# Substitutions in a nanobody designed against addiction module toxin RelE

Target, addiction module toxin RelE from Pseudomonadota: MAFVIRYYSVDVQSGIASLPASLIARYIALTERMIDYGPNLGAPHTKALGDGLFELRLKSADGIARVFFALQAGQIIVMLHSLVKKNQKTPPRDLRLAVSRLQEIRRAPR

Starting nanobody, numbered sequentially like the target: QVQLVETGGGLVQPGGSLRLSCTASGFTIKFYSMTWYRQAPGKQRELVAVINSNGSSANYTDSVRGRFTISRDNTKNMVYLQMNSLKPEDTAVYYCNVLNDTSWGQGTQVTVSS

A model of the two together, with the target as the first chain:
């Protein structure tokens, strides 16, 4: 069975839809693979960050972006946060936000 | 029943225009980013355009930029694709969808030929 992508909020989805054109095309291509084959696309496309947090790594002519995600039961991928990268390291604030949202979806009823 | 129905396709000469409509039922589109895709014979389905939930941002594949315009009317639960300066290479079945959704409608055929 294929996976399903959900978004933590309308704002998360809207932020991803507002990425520069070549990055959103890359997001769509990679997420279609995730839907069909599962969320672990391997390096360089996905990376496990520990404690059930993952990142989808986007790179194109328009720059670099990251999309943080987690897995829920029933083959559900939840997109938690996105950012356009300006430096090699993810800012701690963006990582903390993704972790906070992961903890929230784990406590909420489905 | 959740449905997206594409209409407005047809046969048009090069340089012509068409306006595609996508009517959603069974859910409200106002919470979702919406997409247009197309699939030409023998090719994989490809992204044409994407518009965010409130319409403040739209993005296009390079081959249609400046010729196509995606828009939405959340009060009517509709998405549109205005296609101008059509070329034979725009010939395809066009589909609308919610970003990352896996359920596809029947699409609408656009044929551009002399």
């Amino acid at each position: 069975m294929a996976f399903v992508i959900r978004y933590y909020s309308v704002d998360v989805q809207s932020g991803i839809a507002s990425l520069p054109a070549s990055l959103i095309a890359r997001y769509i291509a990679l997420t279609e693979r995730m839907i069909d084959y599962g969320p672990n696309l391997g390096a360089p496309h996905t990376k496990a960050l520990g404690d059930g947090l993952f990142e989808l790594r986007l790179k194109s002519a328009d720059g670099i972006a990251r999309v943080f995600f987690a897995l829920q039961a029933g083959q559900i991928i939840v997109m938690l946060h996105s950012l356009v990268k300006k430096n090699q390291k993810t800012p701690p604030r963006d990582l903390r936000l993704a972790v906070s949202r992961l903890q929230e979806i784990r406590r909420a009823p489905r | 029943q959740v449905q997206l129905v594409e209409t407005g396709g047809g046969l048009v000469q090069p340089g012509g225009s068409l306006r595609l409509s996508c009517t959603a039922s069974g859910f409200t589109i106002k919470f979702y980013s919406m997409t247009w895709y197309r699939q030409a014979p023998g090719k994989q389905r490809e992204l044409v355009a994407v518009i965010n939930s409130n319409g403040s941002s739209a993005n296009y594949t390079d081959s249609v930029r400046g010729r196509f315009t995606i828009s939405r009317d959340n009060t009517k639960n509709m998405v549109y694709l205005q296609m101008n300066s059509l070329k034979p290479e725009d010939t395809a079945v066009y589909y609308c969808n919610v970003l990352n959704d896996t359920s596809w409608g029947q699409g609408t055929q656009v044929t551009v030929s002399s």

All structures and binding changes described here are computed predictions, not measurements.

## p.Ser33Gln/p.Asn52His

The verdict on the p.Ser33Gln/p.Asn52His candidate is greatly impaired predicted binding. In the starting binder, Ser33 of CDR1 lies against target Gln13 and hydrogen-bonds to it through its own backbone, while Asn52 of CDR2 rests on target Ser14. Both replacements are bulkier and may crowd this helix, but the candidate cannot be placed reliably, and their effects are not separable.

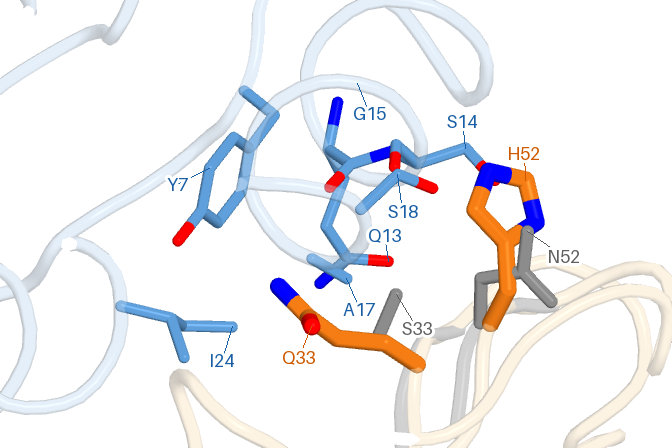
Substitutions p.Ser33Gln/p.Asn52His laid onto the earlier pose near target Gln13 and Ser14, with old side chains gray, new ones orange and target residues blue. The close-ups each come from a single predicted structure, whose polar contacts are dashed; only those that persist from model to model count as bonds in the text.

## p.Val50Ala/p.Asn59Gly

In summary, p.Val50Ala/p.Asn59Gly is a large predicted setback. In CDR2, Val50 covers target Ala17 and Ile24, and Asn59 touches target Ala21 while hydrogen-bonding to the backbone of Ala17 and Leu19. Trimming both side chains plausibly removes packing and polar anchoring together, and no dependable complex emerges.

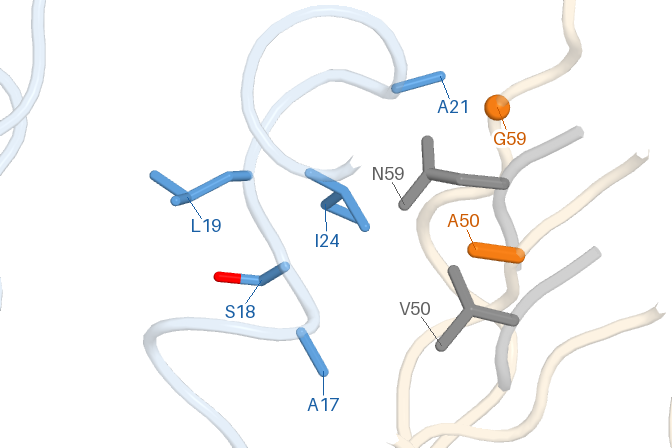
Substitutions p.Val50Ala/p.Asn59Gly near target Ala17, Leu19, Ala21 and Ile24.

## p.Val50Ser

The p.Val50Ser substitution is predicted to make binding much weaker. Serine offers a small polar group where valine presents two methyl groups to target Ala17 and Ile24. The binder's position becomes uncertain with this change alone, suggesting that the patch needs a hydrophobic partner.

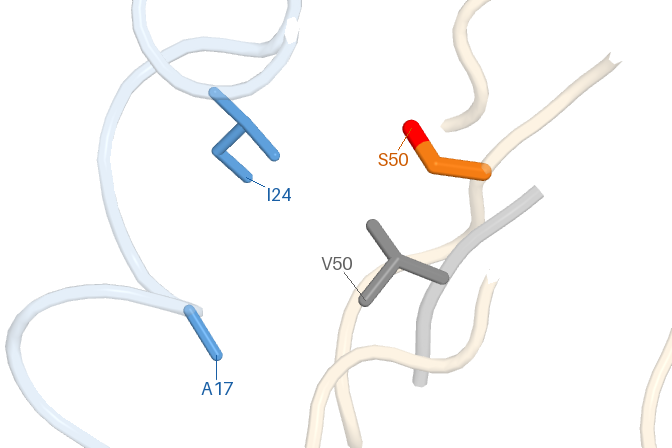
Substitution p.Val50Ser beside target Ala17 and Ile24.

## p.Tyr32Phe/p.Ser33Asp

For p.Tyr32Phe/p.Ser33Asp, the computed verdict is a severely impaired binder. Tyr32 of CDR1 only grazes target Gln13, whereas Ser33 contacts it closely. The pair removes a peripheral hydroxyl and brings a charge to the interface, leaving no trustworthy pose from which to apportion the loss.

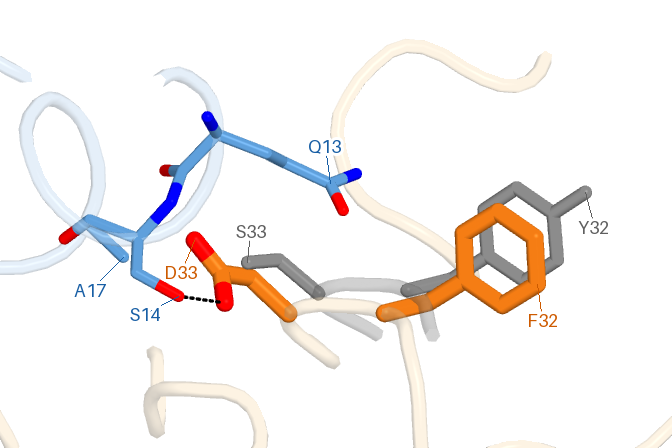
Substitutions p.Tyr32Phe/p.Ser33Asp near target Gln13, Ser14 and Ala17.

## p.Ser33Asp

Taken alone, p.Ser33Asp is also a major predicted setback. The snug contact of Ser33 with target Gln13 gives way to an unresolved binding mode, so the change at binder position 32 is not needed for such a loss. Aspartate is larger than serine and costly to shield from water, and either property could be responsible.

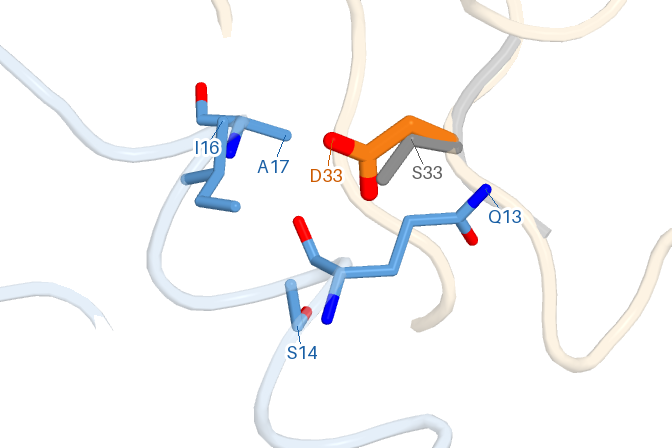
Substitution p.Ser33Asp laid onto the earlier pose near target Gln13, Ile16 and Ala17.

## p.Phe31Asp/p.Asn100Trp

Together, p.Phe31Asp/p.Asn100Trp make modelled binding far weaker. Phe31 of CDR1 rests on target Val10. Asn100 of CDR3 contacts target Ile5 and Tyr27 and hydrogen-bonds to Tyr7, Tyr27 and Thr31. A hydrophobic ring becomes a charge and a compact amide becomes a bulky indole; either could explain why the candidate finds no convincing placement.

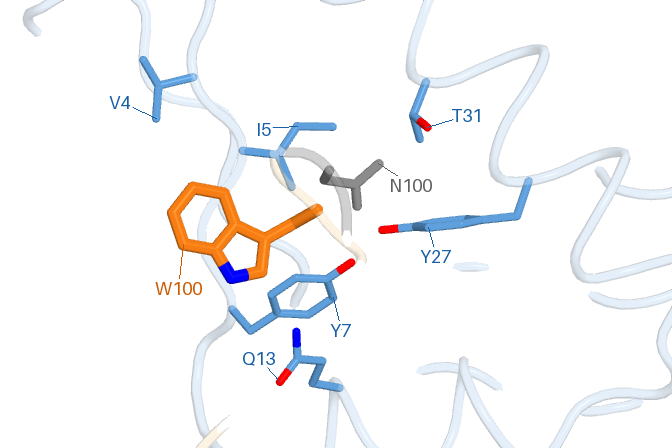
Substitution p.Asn100Trp near target Ile5, Tyr7, Tyr27 and Thr31.

## p.Ser53Thr

The p.Ser53Thr candidate is judged a roughly equivalent binder in the prediction. Ser53 of CDR2 hydrogen-bonds to target Ser14, whereas threonine, with its extra methyl group, leans on target Val10 instead. The two interactions appear to offset each other, and the starting sequence remains the best design so far.

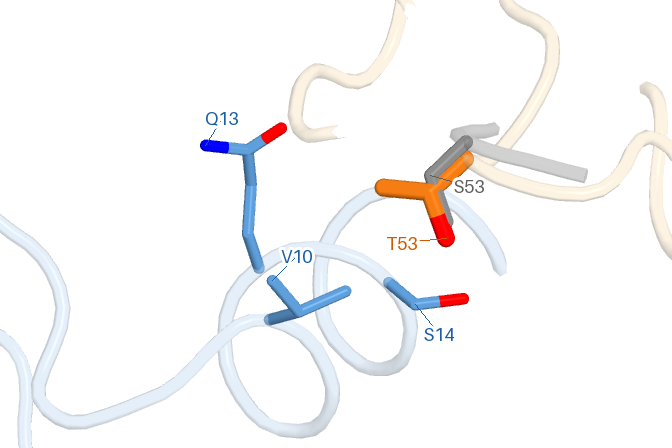
Substitution p.Ser53Thr near target Val10, Gln13 and Ser14.

## p.Val50Lys/p.Asn59Glu

The prediction for p.Val50Lys/p.Asn59Glu amounts to a large setback. Lysine brings a charge to the nonpolar patch of target Ala17 and Ile24. Glutamate lacks the donor group with which Asn59 can bond to the target's backbone carbonyls. Both are plausible liabilities, although the complex is too uncertain to show new contacts.

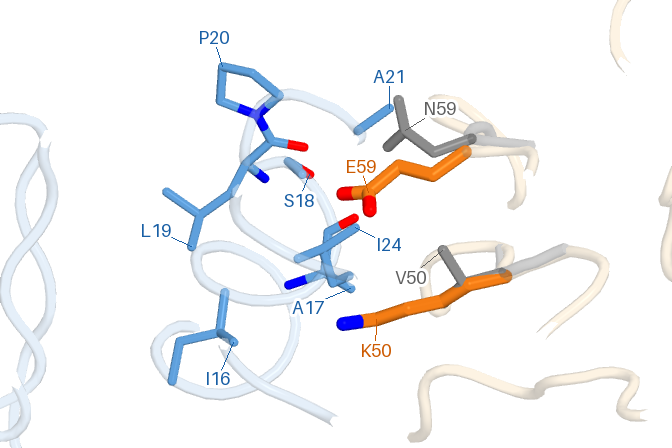
Substitutions p.Val50Lys/p.Asn59Glu laid onto the earlier pose near target Ala17, Leu19, Ala21 and Ile24.

## p.Leu99Val

The p.Leu99Val substitution makes predicted binding much weaker. Leu99 of CDR3 reaches target Ile28, but the valine candidate has no well-defined position on the target. Valine is still hydrophobic yet one carbon shorter and branched nearer the backbone, so reach and shape probably matter here.

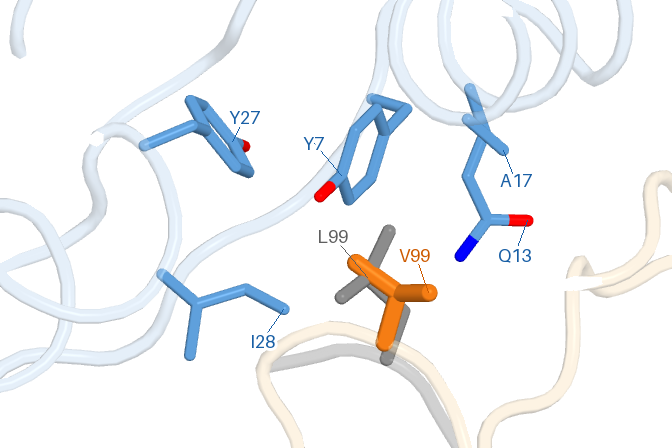
Substitution p.Leu99Val near target Tyr27 and Ile28.

## p.Thr102Glu

For p.Thr102Glu, the verdict is impaired predicted binding. Thr102 of CDR3 sits against target Ile35, a nonpolar neighbour likely to suit its methyl group better than a carboxylate. The glutamate candidate cannot be placed with assurance, so this explanation is tentative.

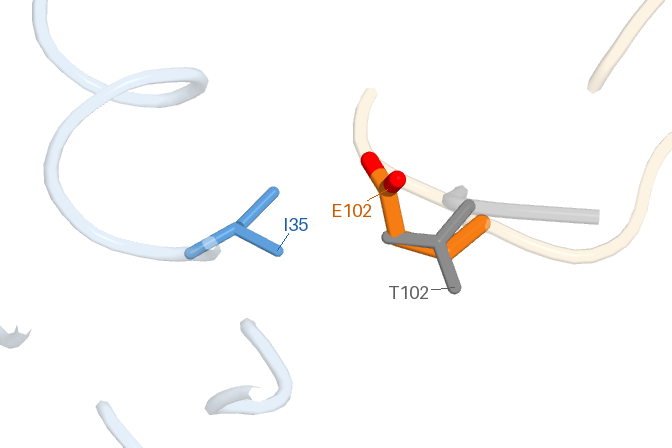
Substitution p.Thr102Glu beside target Ile35.

## p.Asn100Arg

Overall, p.Asn100Arg is a predicted setback. Arginine lies against target Tyr7 but reproduces none of the hydrogen bonds of Asn100, perhaps because it is too long for that site. The binder shifts, gaining contacts with target Ala21, Ser22 and Ile24 while losing the hydrogen bonds from Ser33 to target Gln13 and from Ser53 to target Ser14. The starting sequence is kept.

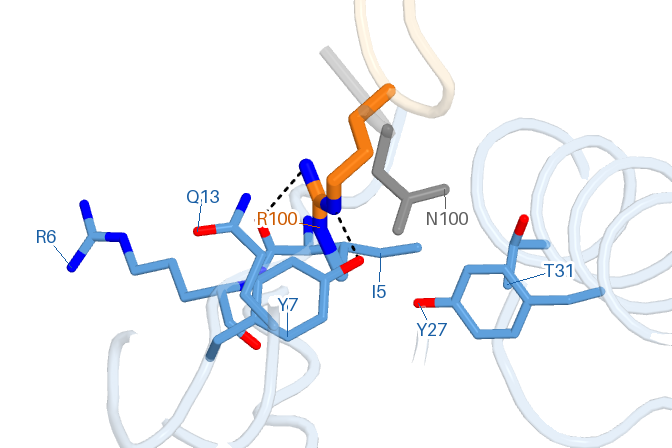
Substitution p.Asn100Arg near target Tyr7, Tyr27 and Thr31.

## p.Phe31Leu/p.Tyr32Ser

The pair p.Phe31Leu/p.Tyr32Ser is predicted to make binding stronger, giving a new best design so far. Leu31 brushes target Ser14 and Ala17 where Phe31 lay on Val10, and Ser32 skims target Ala17 rather than Gln13.

Neither new side chain makes much contact, so the gain may come from an accompanying shift in pose, which removing two aromatic rings could permit. Binder Ser33 leaves target Gln13 for Ala17 and Ile24, and framework Tyr37 trades packing against target Ile28 for a hydrogen bond to Glu32. Both substitutions are carried forward.

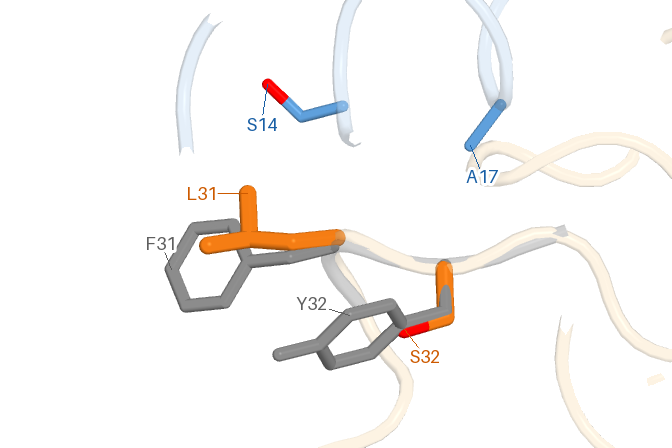
Substitutions p.Phe31Leu/p.Tyr32Ser near target Ser14 and Ala17, with the old binder laid onto the new pose.

## p.Ser33Ala/p.Leu99Tyr

The computed verdict on p.Ser33Ala/p.Leu99Tyr is an improved binder, and both substitutions join the best design so far. Ala33 meets target Ala17 and Ile24 as serine does, and Tyr99 meets target Ile16, Tyr27 and Ile28 as leucine does in the shifted pose.

These unchanged partners do not by themselves explain the gain. Alanine may spare a hydroxyl from a nonpolar setting, and the tyrosine ring may fill its site more fully, but neither can be credited alone.

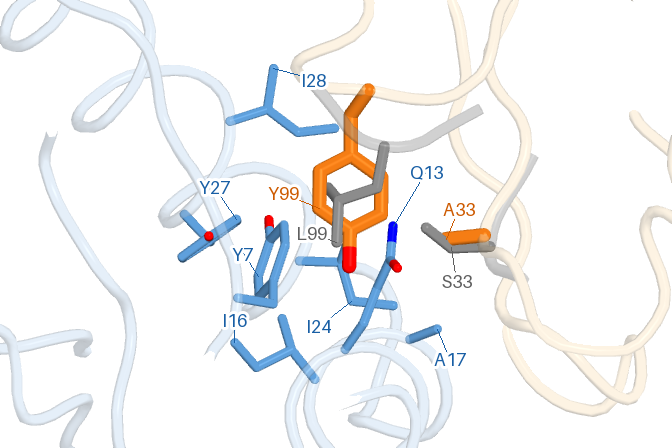
Substitutions p.Ser33Ala/p.Leu99Tyr among target Ile16, Ala17, Ile24, Tyr27 and Ile28.

## p.Leu31Phe/p.Ser32Gly

In sum, p.Leu31Phe/p.Ser32Gly is a large predicted setback. Leu31 lightly touches target Val10, Ser14 and Ala17, whereas Phe31 presses on Ala17 and Ile24 and hydrogen-bonds through its backbone to target Tyr7. Gly32 glances off target Tyr7 and Gln13 instead of Ala17.

The binder moves, and CDR2 loses the packing of Val50 against target Ala25 and Ile28 and the bond from Asn52 to the backbone of target Leu19. The local gain seems to cost more elsewhere, though glycine's flexibility could also contribute.

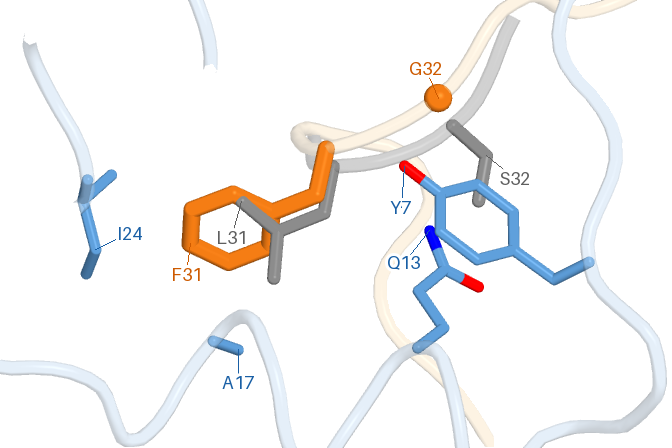
Substitutions p.Leu31Phe/p.Ser32Gly near target Tyr7, Gln13, Ala17 and Ile24, with the old binder laid onto the new pose.

## p.Ser32Asn

The p.Ser32Asn substitution makes modelled binding stronger and enters the best design so far. Like serine, asparagine only skirts target Ala17, though it also brushes Gln13. Elsewhere, binder Asn100 gains packing against target Tyr27. The effect may therefore be indirect, since the light contacts at binder position 32 explain little.

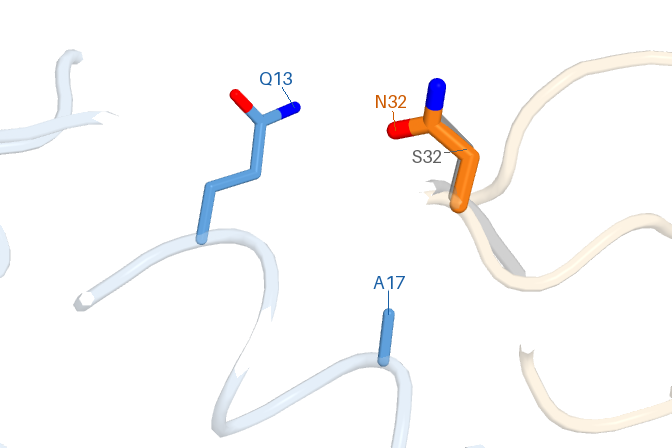
Substitution p.Ser32Asn near target Gln13 and Ala17.

## p.Asn59Tyr

For p.Asn59Tyr, the predicted verdict is an improved binder, which becomes the best design so far. In the current pose, Asn59 touches target Ala21 and Ser22 without its original hydrogen bonds. Tyrosine keeps both contacts and extends to target Ala25, probably because these small side chains leave room for a flat ring. Binder Val50 also gains contact with target Ala21, and binder Tyr99 with target Ile24.

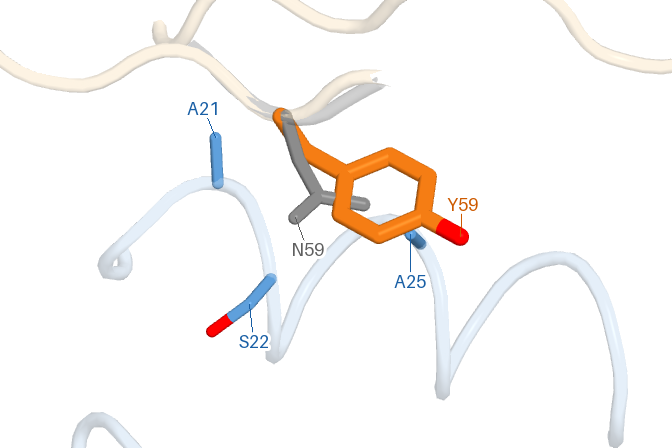
Substitution p.Asn59Tyr beside target Ala21, Ser22 and Ala25.

## p.Val50Asn

The summary for p.Val50Asn is a severe predicted setback. Valine fits against target Ala21, Ile24 and Ala25, while asparagine makes only marginal contact with these and Ile28. Binder Tyr99 also loses target Ile16, Ala17 and its bond to the Gln13 backbone. New contacts from binder Leu47 to target Ile28 and binder Asn100 to target Ile35 do not compensate. As with serine, a polar side chain appears ill suited to this patch.

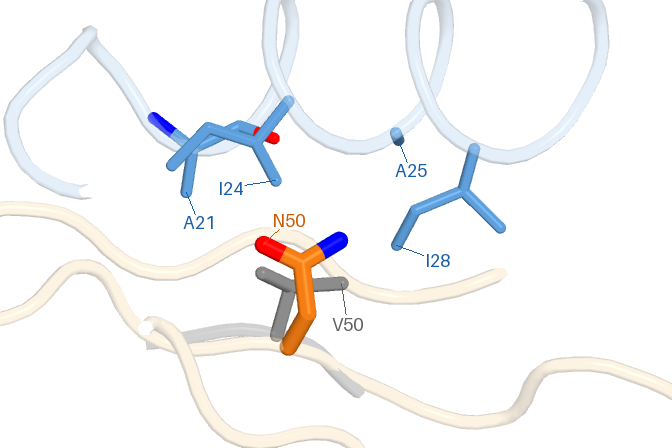
Substitution p.Val50Asn near target Ala21, Ile24, Ala25 and Ile28.

## p.Asn52His/p.Tyr99Lys

The pair p.Asn52His/p.Tyr99Lys is expected to make binding far weaker. Asn52 contacts target Ser18 and hydrogen-bonds to the Leu19 backbone. Tyr99 lies among target Ile16, Ala17, Ile24, Tyr27 and Ile28 and bonds to the Gln13 backbone. Histidine may disturb the first site and charged lysine the largely hydrophobic second, but no credible pose is available to distinguish them.

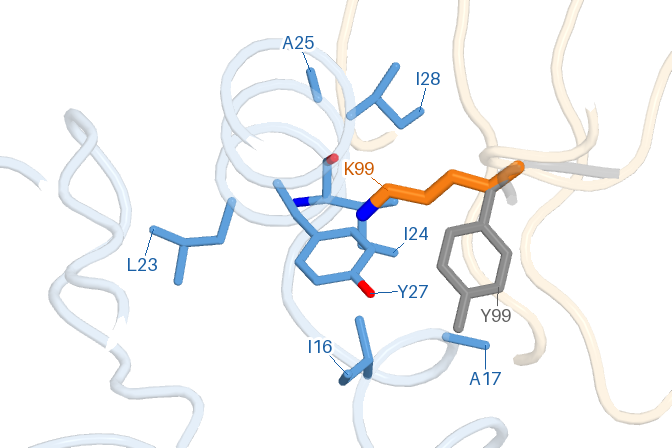
Substitution p.Tyr99Lys laid onto the earlier pose near target Ile16, Ile24, Tyr27 and Ile28.

## p.Tyr99Asn

The verdict on p.Tyr99Asn is an impaired binder in the prediction, so tyrosine stays. Asparagine retains only a faint contact with target Gln13, giving up both the backbone hydrogen bond and the broad hydrophobic packing of Tyr99. Together with the valine result, this suggests that a short side chain cannot fill the site, whether polar or not.

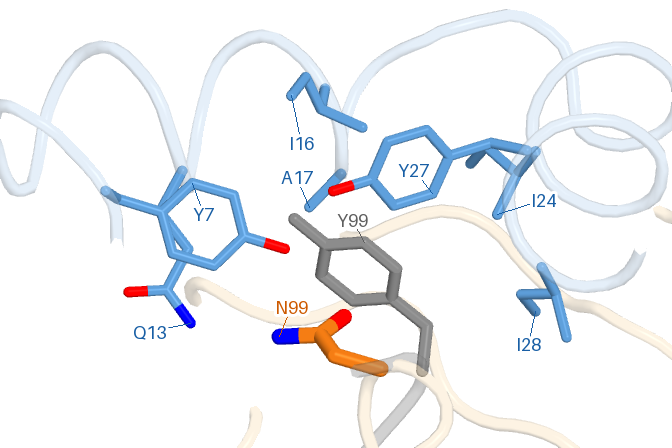
Substitution p.Tyr99Asn near target Gln13, Ile16, Ile24, Tyr27 and Ile28.

## The design carrying p.Phe31Leu/p.Tyr32Asn/p.Ser33Ala/p.Asn59Tyr/p.Leu99Tyr

The best design overall is the p.Asn59Tyr candidate, with the substitutions it inherits. It is predicted to bind far better than the starting nanobody, and its interface is modelled with confidence.

Final sequence: QVQLVETGGGLVQPGGSLRLSCTASGFTIKLNAMTWYRQAPGKQRELVAVINSNGSSAYYTDSVRGRFTISRDNTKNMVYLQMNSLKPEDTAVYYCNVYNDTSWGQGTQVTVSS

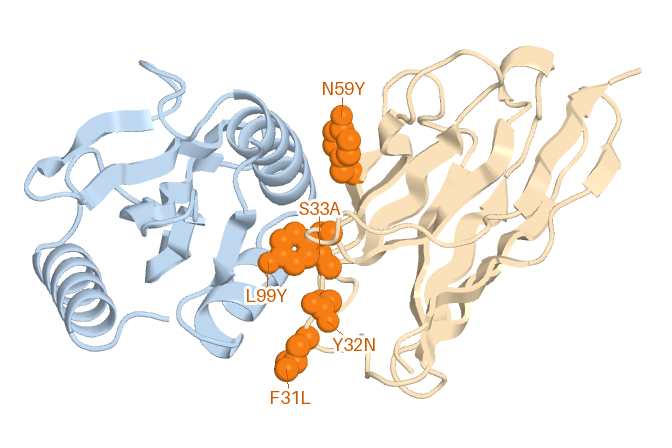
The whole final complex, with the target pale blue, the binder pale orange and side chains that differ from the start as orange spheres.

## What the predictions favor against RelE

The predictions favor close, mostly nonpolar packing on the target's helical surface from Ile16 to Ile28. Binder position 99 suits a large, uncharged side chain, with tyrosine supplying both packing and a hydrogen bond to the target's Gln13 backbone. Binder position 50 favors hydrophobic valine, position 33 a small uncharged residue such as alanine, and position 59 a tyrosine across target Ala21, Ser22 and Ala25.

Polar residues secure the margins. Binder Asn52, Ser53 and Ser57 hydrogen-bond to the backbone of target Leu19, Ala17 and Ala21, respectively, while binder Tyr37 bonds to target Glu32 and binder Asn100 to target Tyr7. In CDR1, Leu31 and Asn32 are favored over the original aromatic pair, possibly for the pose they allow.

Single substitutions argue against polar residues at binder position 50, short ones at 99, aspartate at 33, arginine at 100 and glutamate at 102. Histidine at 52 and lysine at 50 or 99 appear only in unfavorable pairs, so the case against them is less certain.